# Reshaping two nanobody loops against a NUMOD4 domain

The surface covered here is a compact patch at the start of the target chain: a short loop leading into an edge of β-strand, flanked by the end of a helix and by a neighbouring strand. Its character is mixed. Greasy side chains sit in the middle, and acidic ones are scattered around them. The target is the NUMOD4 domain-containing protein from Klebsiella oxytoca, and the binder is a nanobody that reaches the patch with its second and third variable loops, CDR2 and CDR3.

Everything below, shapes and outcomes alike, comes from computed models of the complex and not from experiment.

Target sequence: MTDEIWLEIEGFEGRYEISNFGRVRSVGRFVNMMRRNGIIGKKWKKEKILKTHTWGAPYPGIVLLSDDMKRHRKAIHQLVAKAFLPNPMGYLIVDHIDSNSHNARVDNLRWCTAGQNIEFAYQSGNRKLGKEHHFAKLPRNESGFCQKE

Starting nanobody: QVQLVETGGGLVQAGGSLRLSCAASGRTVSEINIAWFRQAPGTEREFVALILYIGATKYADSVKGRFVISRDNDKNMAYLQMNSLKSEDTAIYYCGASESTDISRYKRTSKFDYWGQGTQVTVSS

The predicted pose of the binder on its target:
């Protein structure tokens, strides 16, 4: 069993971290706060594991606040893959190897093209489309669709 | 408990390549996080590359695409392949190790408990 390891989330350094288990935490830090007398003081904001939400999507997500206080909705599996999995081919899709979209552990994730993601859904028995047309005819070239590692 | 020895430094022309080696003893490289840091004269030691014991790698922006960190578990070695070297890469390179899972701030030298003696890399223009 691999230990849980935490890495900074790109663009949110010093604020949020992602683990190889698919958990997100806020980083312990001092923050400025305005007191009633108008003097700016400092308050320690302790580290906290954040809850994830689905919001009707098939996979868990979270809202992160950037330094400019804008809200950013992030998919957990995307955060894990970006932090822990190399992507030299620049693929855009993160696929769940066991087809369980709630399992965002790094050993269950891989970078893929959109075509490969559709192909794996057909192979795993997910045939909600009811028809195996041109997607089912695509050649199965695993080296051309997903990263091996 | 972990001992680290760097080798492979030297003088190289800009555009050239070098491979640095970090020999570990006391622990296997598959059980520890290994990083390379570098220090130019008059500067603080700065992060270059990291390989986590689970295999994930991270790089400083200034070296992405040029440097590759790797390891060889059988030889208990970590490596830093440095390609397309620039004069700005001139520094003493240090191998650091950490046994901790609290490595999220891996760019800080304080996160690494074991260090080698350093090896000089000099890139001539």
């Amino acid at each position: 069993m691999t230990d849980e390891i935490w890495l900074e989330i790109e663009g949110f350094e010093g604020r949020y971290e992602i683990s190889n288990f698919g958990r997100v935490r806020s980083v312990g830090r001092f923050v400025n706060m305005m007191r009633r007398n108008g003097i700016i003081g400092k308050k320690w904001k302790k580290e906290k594991i954040l809850k994830t939400h689905t919001w009707g999507a098939p996979y868990p997500g979270i809202v992160l606040l950037s330094d400019d206080m804008k809200r950013h909705r992030k998919a957990i599996h995307q955060l894990v893959a970006k932090a822990f999995l190399p992507n030299p081919m620049g693929y855009l899709i993160v696929d769940h190897i066991d087809s369980n979209s709630h399992n965002a552990r790094v050993d269950n994730l891989r970078w893929c093209t959109a075509g490969q993601n559709i192909e794996f859904a057909y192979q795993s028995g997910n045939r909600k489309l009811g028809k195996e047309h041109h997607f089912a005819k695509l050649p199965r070239n695993e080296s051309g669709f997903c990263q091996k590692e | 408990q972990v001992q680290l020895v760097e080798t492979g430094g030297g003088l190289v022309q800009a555009g050239g390549s070098l491979r640095l080696s970090c020999a570990a003893s006391g622990r296997t490289v598959s059980e520890i996080n290994i990083a390379w840091f570098r220090q130019a004269p008059g500067t603080e030691r700065e992060f270059v590359a990291l390989i986590l014991y689970i295999g994930a790698t991270k790089y400083a922006d200034s070296v992405k695409g040029r440097f590759v960190i790797s390891r060889d578990n059988d030889k208990n070695m970590a490596y830093l392949q440095m390609n397309s070297l620039k004069s700005e890469d001139t520094a003493i390179y240090y191998c650091g190790a950490s046994e901790s899972t609290d490595i999220s701030r891996y760019k800080r030298t304080s996160k690494f408990d074991y260090w080698g003696q350093g090896t000089q890399v000099t890139v001539s223009s």

Residues are counted straight along each chain as shown, not by an antibody numbering scheme.

In the starting model, CDR2 covers the greasy part of the patch. The binder's L52 rests on the target's L7, I54 sits among I5, N20 and F84, and A56 touches F84. Y53 hydrogen-bonds to D3, both to its side chain and to its backbone, while K58 bonds to the backbone of A83. CDR3 runs beside the target strand. There S104 pairs backbone to backbone with W6 and also bonds to E17, T101 leans on D3, and Y106 covers L7.

## I103M

The first candidate carries one swap in CDR3, I103M. It is more likely to bind, by the model, and becomes the working design. I103 lies near the target's I5, W6 and L7 without making much of any of them. M103 gains a backbone-to-backbone hydrogen bond with W6. Its neighbour T101 gains one too and now packs against I5, while L52 reaches F84. S104 gives up its packing on W6 but keeps its backbone bond there. Methionine is unbranched and more flexible than isoleucine, which may let the loop settle closer to the strand.

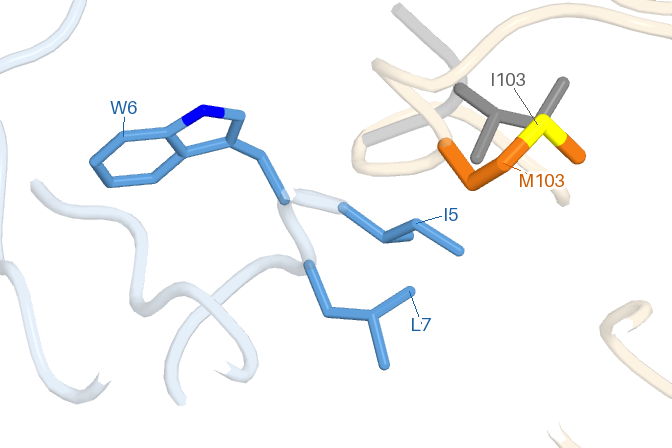
Close-up of I103M, with the old side chain in gray, the new one in orange and the target's I5, W6 and L7 in blue. In every panel, a dashed line is a polar contact in that particular model; some don't hold up in repeat predictions, and the text doesn't count them.

## S104H+K107Y

This candidate makes two swaps in CDR3, S104H and K107Y. It is expected to be a much weaker binder, so the working design stands. S104 is well used beforehand: it bonds to W6 through its backbone, bonds to E17, and packs on L7 and E17. K107 merely sits near E8. With both swaps in place, the model no longer settles on a dependable position for either residue. Histidine is much bulkier than serine and may not fit so close to the strand, though the pair cannot show how much K107Y contributes.

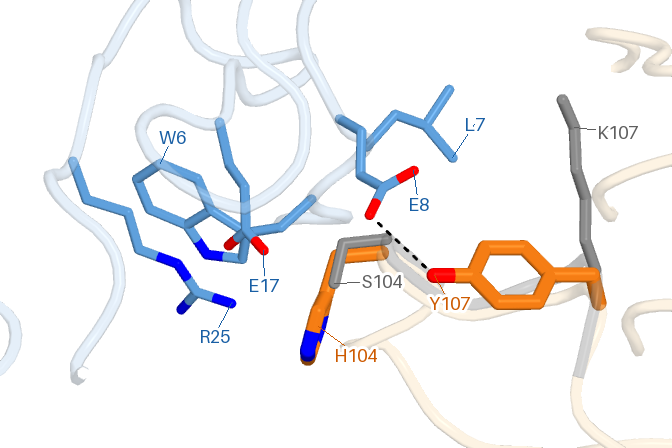
Close-up of S104H+K107Y, with the target's W6, L7, E8, E17 and R25.

## A56I

Here a single CDR2 swap, A56I, enlarges a small side chain facing the target's helix. The candidate is less likely to bind, by the model, and is not kept. I56 still packs on F84, just as A56 does. The cost appears next door, where I54 loses its own contact with F84 and T101 loses I5. One plausible reading is that the larger side chain crowds I54 away from F84, so one greasy contact is held at the expense of another.

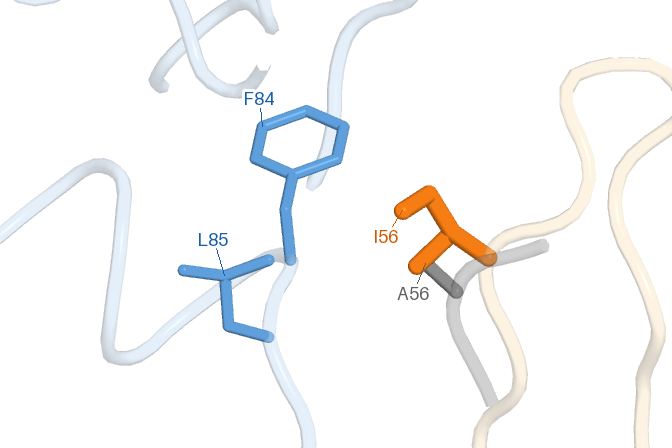
Close-up of A56I, with the target's F84 and L85.

## A56G+R105I

The next candidate pairs A56G in CDR2 with R105I in CDR3. Its predicted affinity drops sharply, and neither swap is carried forward. G56 is left close to F84 without properly packing on it. R105, which only approaches the target's V27, is replaced by an isoleucine with no lasting contact at all. Glycine has no side chain to cover F84, which may account for part of the loss. The contacts given up are small for so large a predicted effect, however, and the two swaps are not separated.

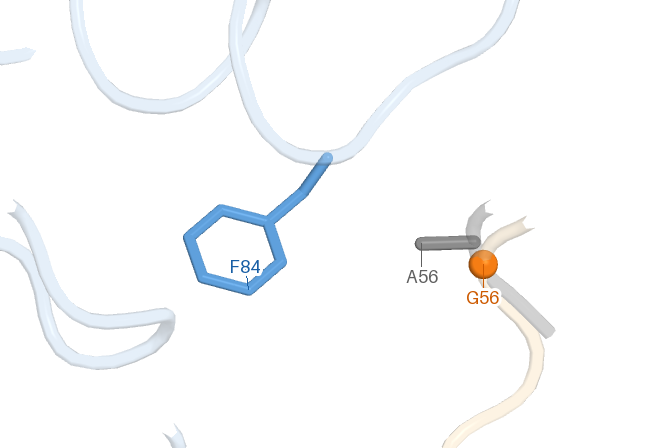
Close-up of A56G, with the target's F84.

## S104F

This candidate places a large aromatic ring in the middle of CDR3 with one swap, S104F. It is expected to reduce affinity greatly, and the working design keeps S104. F104 does find surface to touch, packing on E8, G14 and E17. In exchange, the backbone bond with W6 disappears, along with the bond to E17 and the packing on L7. The disturbance spreads: Y53 loses its bond to the D3 side chain, and T101 comes away from I5. Because this swap stands alone, the predicted loss belongs to it, probably because the ring is too large for the loop to stay against the strand.

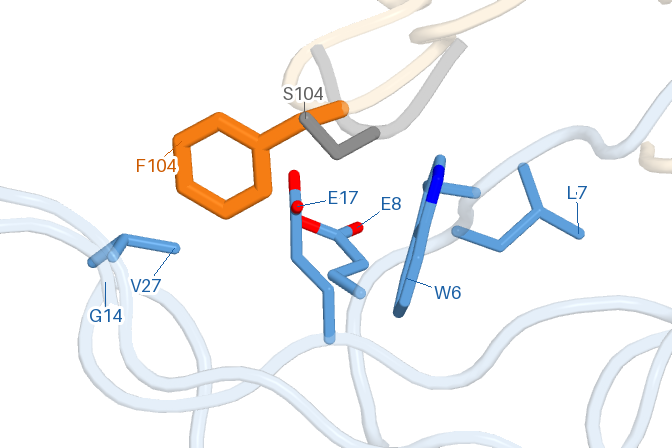
Close-up of S104F, with the target's W6, L7, E8, G14, E17 and V27.

## S104A+K111R

Two CDR3 swaps come together here, S104A and K111R. The candidate is expected to be a stronger binder, and both swaps enter the working design. A104 can no longer make the side-chain hydrogen bond to E17. It does keep the backbone bond with W6 and the packing on L7 and E17, and it adds contact with E8. A small, nonpolar side chain may simply suit this tight spot beside L7. Position 111 has no steady contact with the target before or after, and the swap preserves its positive charge, so the contacts do not show what K111R adds.

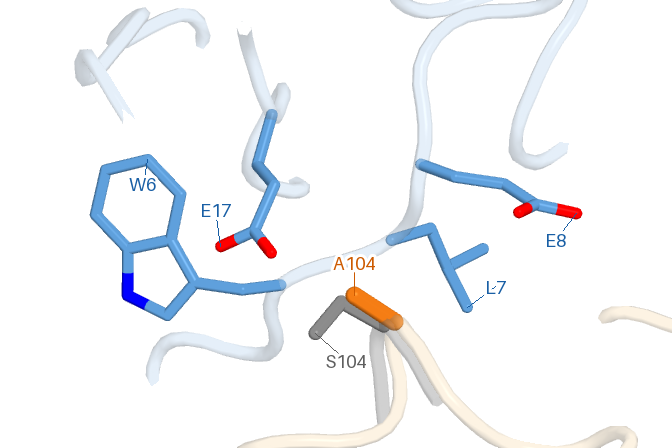
Close-up of S104A, with the target's W6, L7, E8 and E17.

## L52G+A104T

This candidate changes both loops, with L52G in CDR2 and A104T in CDR3. By the model it is far less likely to bind, and it is set aside. L52 has been packing on L7 and F84, while A104 holds the backbone bond with W6 and touches L7, E8 and E17. Neither replacement has a reliable modelled position. Glycine strips away the greasy side chain that covers L7 and F84, a likely source of trouble, but A104T may matter as well.

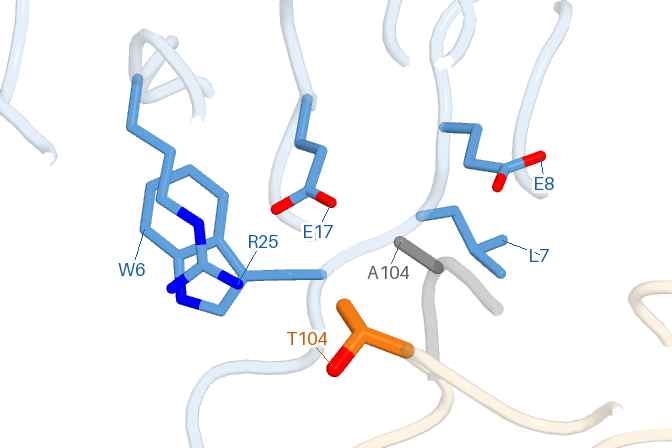
Close-up of A104T, with the target's W6, L7, E8, E17 and R25.

## A104E+Y106K

The swaps here, A104E and Y106K, put two charges into CDR3. The candidate is expected to be a far weaker binder, leaving the working design unchanged. Before the swaps, A104 lies against E8 and E17, and Y106 packs on L7 and E8 while hydrogen-bonding to E8. Afterwards neither position can be read with any confidence. A glutamate at 104 would bring negative charge up to two acidic target residues, so repulsion is a reasonable suspicion. The lysine at 106 has the better charge for this surface, yet it does not rescue the pair.

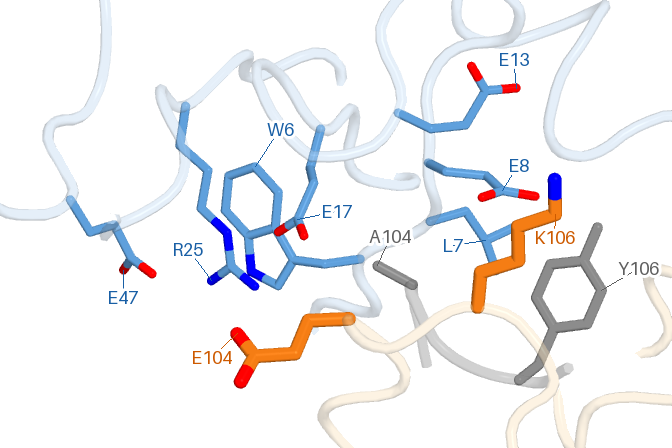
A104E+Y106K laid onto the earlier design's pose, with the target's W6, L7, E8, E13, E17, R25 and E47.

## Y53H

A single CDR2 swap, Y53H, tests the residue that faces D3. The model sees practically no change in expected affinity, and Y53 stays. That is informative, because H53 loses both of the hydrogen bonds that Y53 makes to D3. It still packs on D3 and I5. Elsewhere L52 gains contact with I5, while Y106 loses its bond to E8. The packing that remains may be worth about as much here as the lost polar contacts.

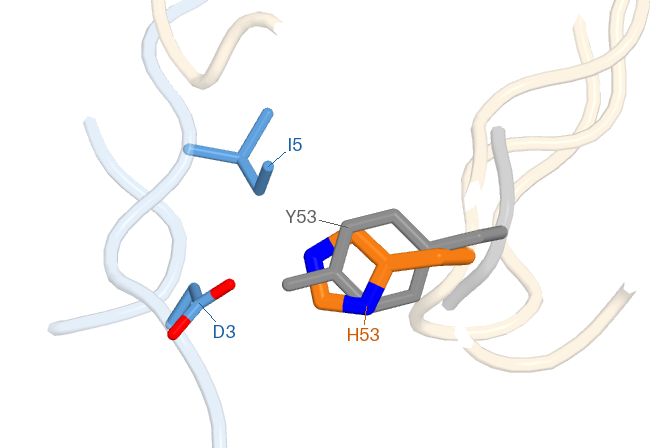
Close-up of Y53H, with the target's D3 and I5.

## L52I+I54Y

This candidate alters two greasy CDR2 residues, with L52I and I54Y. Its expected affinity falls steeply, so both originals remain. L52 spans L7 and F84, and I54 fits among I5, N20 and F84. After the swaps the model has no trustworthy placement for either side chain. L52I is a mild change in size and polarity, whereas I54Y brings in a much larger, partly polar ring that may not fit between those three residues. The suspicion falls more heavily on I54Y, but the pair does not prove it.

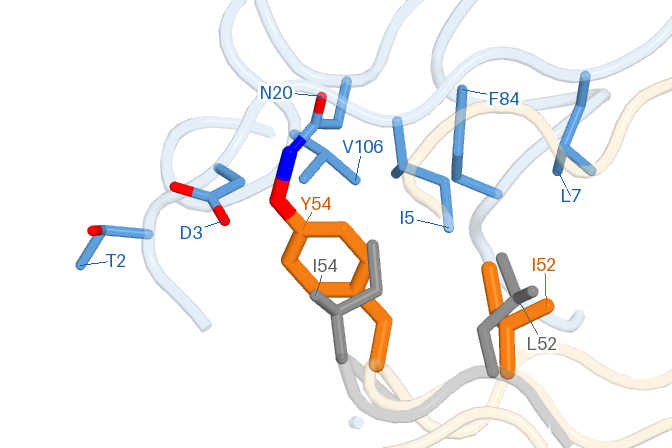
Close-up of L52I+I54Y, with the target's T2, D3, I5, L7, N20, F84 and V106.

## Y53L+D102Y

Here Y53L in CDR2 is joined by D102Y in CDR3. The candidate is expected to be a weaker binder, and neither swap is retained. L53 keeps its packing on I5 but loses D3 altogether. D102 forms a salt bridge with the target's R25, despite sitting uncomfortably near the like-charged E17. Y102 packs on W6 and R25 instead. L52 gains I5, but K58 loses its packing on A83 and Y106 loses E8. Giving up the negative charge that pairs with R25 may explain some of the decline.

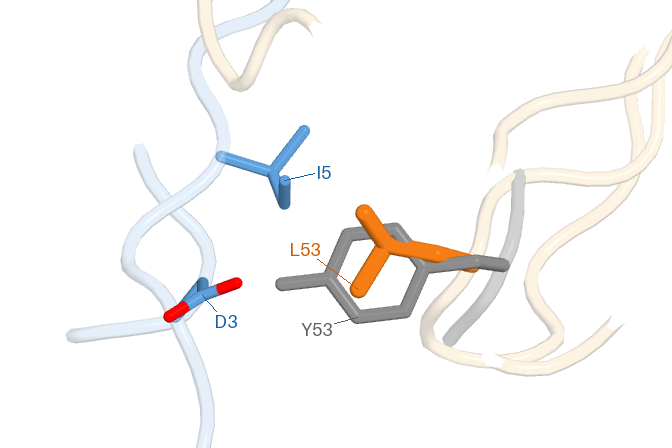
Close-up of Y53L, with the target's D3 and I5.

## Y53L+A56Y

Y53L appears again, this time alongside another CDR2 swap, A56Y. The candidate is more likely to bind, by the model, and both swaps join the working design. L53 packs on D3 and I5 without Y53's hydrogen bonds, and L52 now reaches I5 too. Y56 turns to fresh surface, packing on L85 and V106 where A56 had touched F84. There are costs: K58 loses packing on A83, T101 loses D3, and Y106 loses its bond to E8. The broad ring of Y56 against two greasy residues may outweigh them, though the gain belongs to the pair.

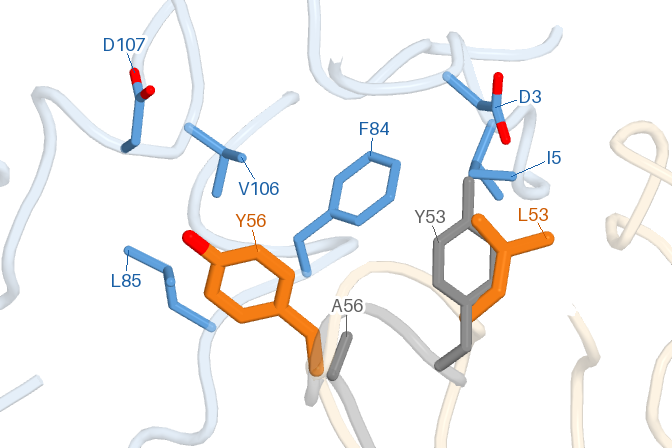
Close-up of Y53L+A56Y, with the target's D3, I5, F84, L85, V106 and D107.

## L53I+R105F

This candidate combines L53I in CDR2 with R105F in CDR3. It is about as likely to bind as the working design, by the model, and is not adopted. I53 holds on to I5 but drops D3, and L52 loses L7. F105 gains a good deal: its backbone hydrogen-bonds to E8, and it packs on E13 and G14, where R105 had only hovered near E8. The new contacts and the lost ones may roughly cancel.

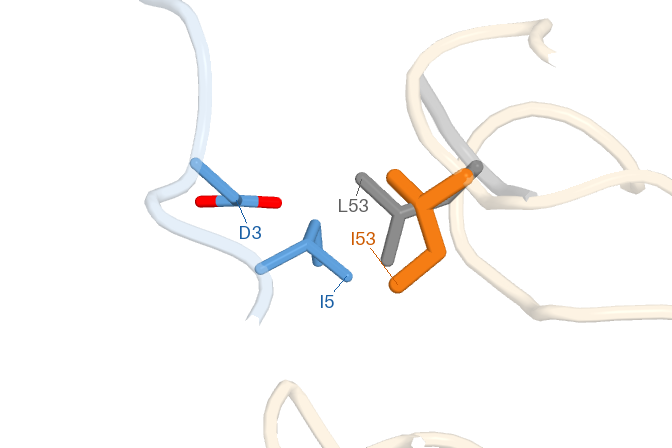
Close-up of L53I, with the target's D3 and I5.

## A104L

One swap, A104L, lengthens the small side chain beside the target strand. Expected affinity is greatly reduced, and A104 is kept. A104 has its backbone bond with W6 and packs on L7, E8 and E17; for L104 the model offers no reliable arrangement. Leucine is nonpolar like alanine, so polarity is unlikely to be the problem. Size is the simpler explanation, and no second swap clouds it.

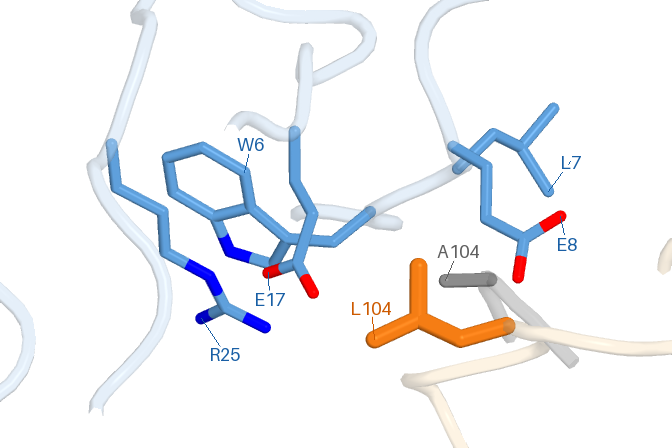
Close-up of A104L, with the target's W6, L7, E8, E17 and R25.

## I54Y+Y106M

I54Y returns here with a CDR3 partner, Y106M. The candidate is far less likely to bind, by the model, and goes no further. I54 is still lodged among I5, N20 and F84, and Y106 still covers L7. Both contacts become unreadable after the swaps. The larger tyrosine may again be too big for the site at 54, but the loss of the ring at 106 could equally contribute.

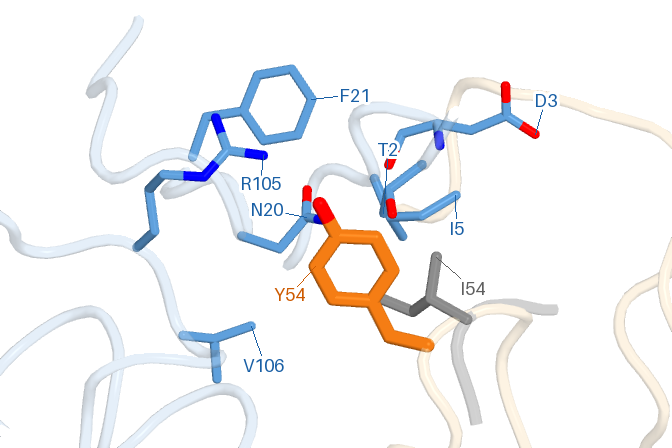
I54Y laid onto the earlier design's pose, with the target's T2, D3, I5, N20, F21, R105 and V106.

## T101D+Y106N

Both swaps in this candidate, T101D and Y106N, fall in CDR3. It is expected to be a much weaker binder, so the working design carries on as it is. T101 packs on I5 and shares a backbone bond with W6, while Y106 packs on L7. No dependable contacts survive in the model at either position. Aspartate would set a negative charge beside greasy I5 and close to acidic D3, a poor match on both counts, although Y106N may be just as harmful.

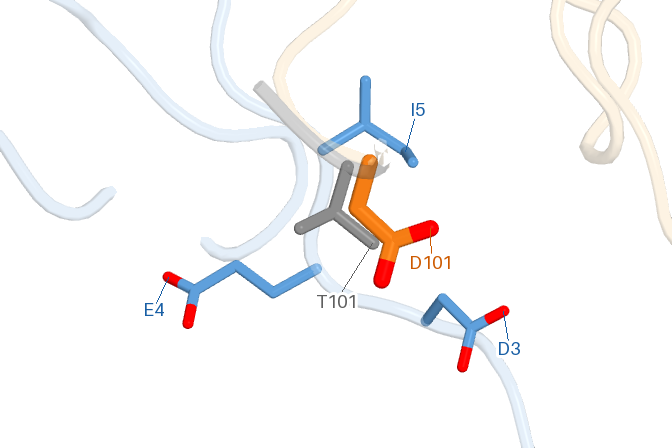
T101D laid onto the earlier design's pose, with the target's D3, E4 and I5.

## L52Q+R105Y

The pair here is L52Q in CDR2 and R105Y in CDR3. The model predicts a severe loss of affinity, and L52 and R105 both stay. L52 now touches I5, L7 and F84, whereas R105 only comes near E8. Neither new side chain can be placed with confidence. Glutamine would set a polar group against three greasy residues, which probably hurts, though R105Y is not cleared of blame.

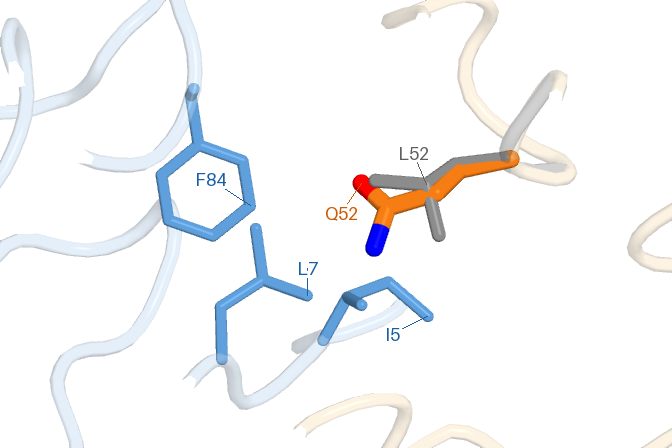
L52Q laid onto the earlier design's pose, with the target's I5, L7 and F84.

## Y56F+Y106R

This candidate joins Y56F in CDR2 to Y106R in CDR3. It is expected to reduce affinity by a wide margin, and the working design holds. Y56 packs on L85 and V106, and Y106 on L7; neither replacement has a trustworthy modelled pose. Y56F keeps the ring and removes only a hydroxyl, while Y106R exchanges a ring for a long, charged chain over greasy L7. The second looks the more disruptive, but that is an inference from chemistry alone.

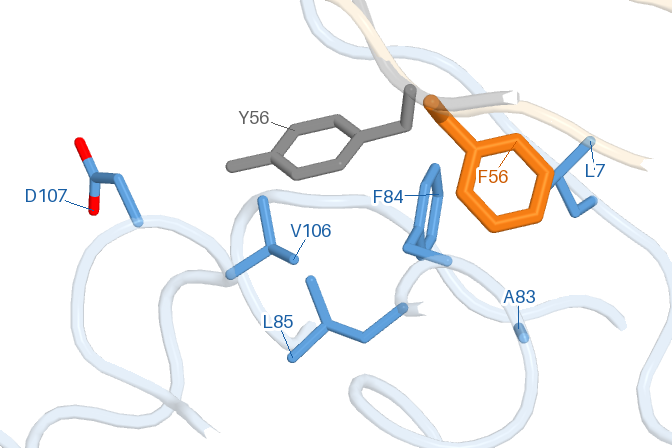
Y56F laid onto the earlier design's pose, with the target's L7, A83, F84, L85, V106 and D107.

## The overall best design

The best design overall carries Y53L+A56Y+I103M+S104A+K111R. By the model it is far more likely to bind than the starting nanobody.

Final nanobody: QVQLVETGGGLVQAGGSLRLSCAASGRTVSEINIAWFRQAPGTEREFVALILLIGYTKYADSVKGRFVISRDNDKNMAYLQMNSLKSEDTAIYYCGASESTDMARYKRTSRFDYWGQGTQVTVSS

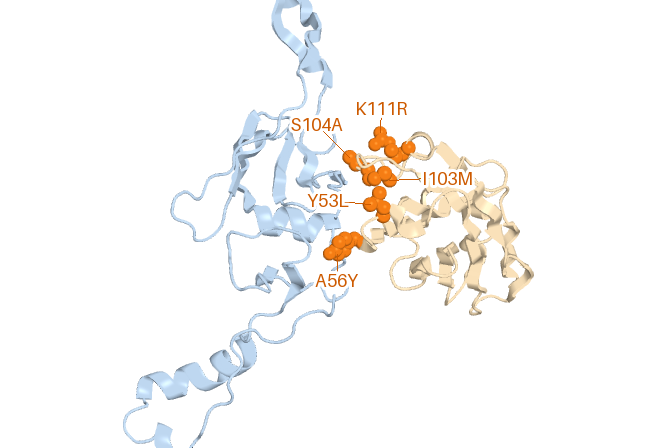
The whole final complex, with the target in pale blue, the binder in pale orange and the side chains that differ from the start as orange spheres.

## What this target wants from a binder

The predictions favor a greasy CDR2 over I5, L7 and F84. At 52, leucine is the best choice seen; glycine, isoleucine and glutamine all appear in much weaker candidates, though always with a second swap. Isoleucine at 54 is similar, since tyrosine fails there in two different pairs. Position 53 is more forgiving: tyrosine and histidine are predicted to be about equal, and leucine or isoleucine can serve in the right company. At 56, isoleucine alone is unfavorable, while tyrosine does well beside L53 by reaching L85 and V106. K58 bonds to the backbone of A83 throughout, but no swap tests it.

In CDR3, the predictions favor a close, backbone-led fit along W6. Position 104 gives the clearest lesson: keep it small. Phenylalanine and leucine each fail alone, and histidine, threonine and glutamate fail in pairs. Alanine does best, although it arrives with K111R. Methionine at 103 helps on its own. Tyrosine at 106 is worth keeping over L7, since lysine, methionine, asparagine and arginine all accompany large predicted losses, again only in pairs. D102, with its salt bridge to R25, also looks worth retaining, on the evidence of one pair.

What to avoid, then, is bulk at 104, polar or missing side chains at 52 and, more tentatively, added negative charge in CDR3 near the target's acidic D3, E8 and E17. A wider point follows from S104F and Y53H: new contacts do not guarantee a better predicted binder, and lost hydrogen bonds do not always mean a worse one.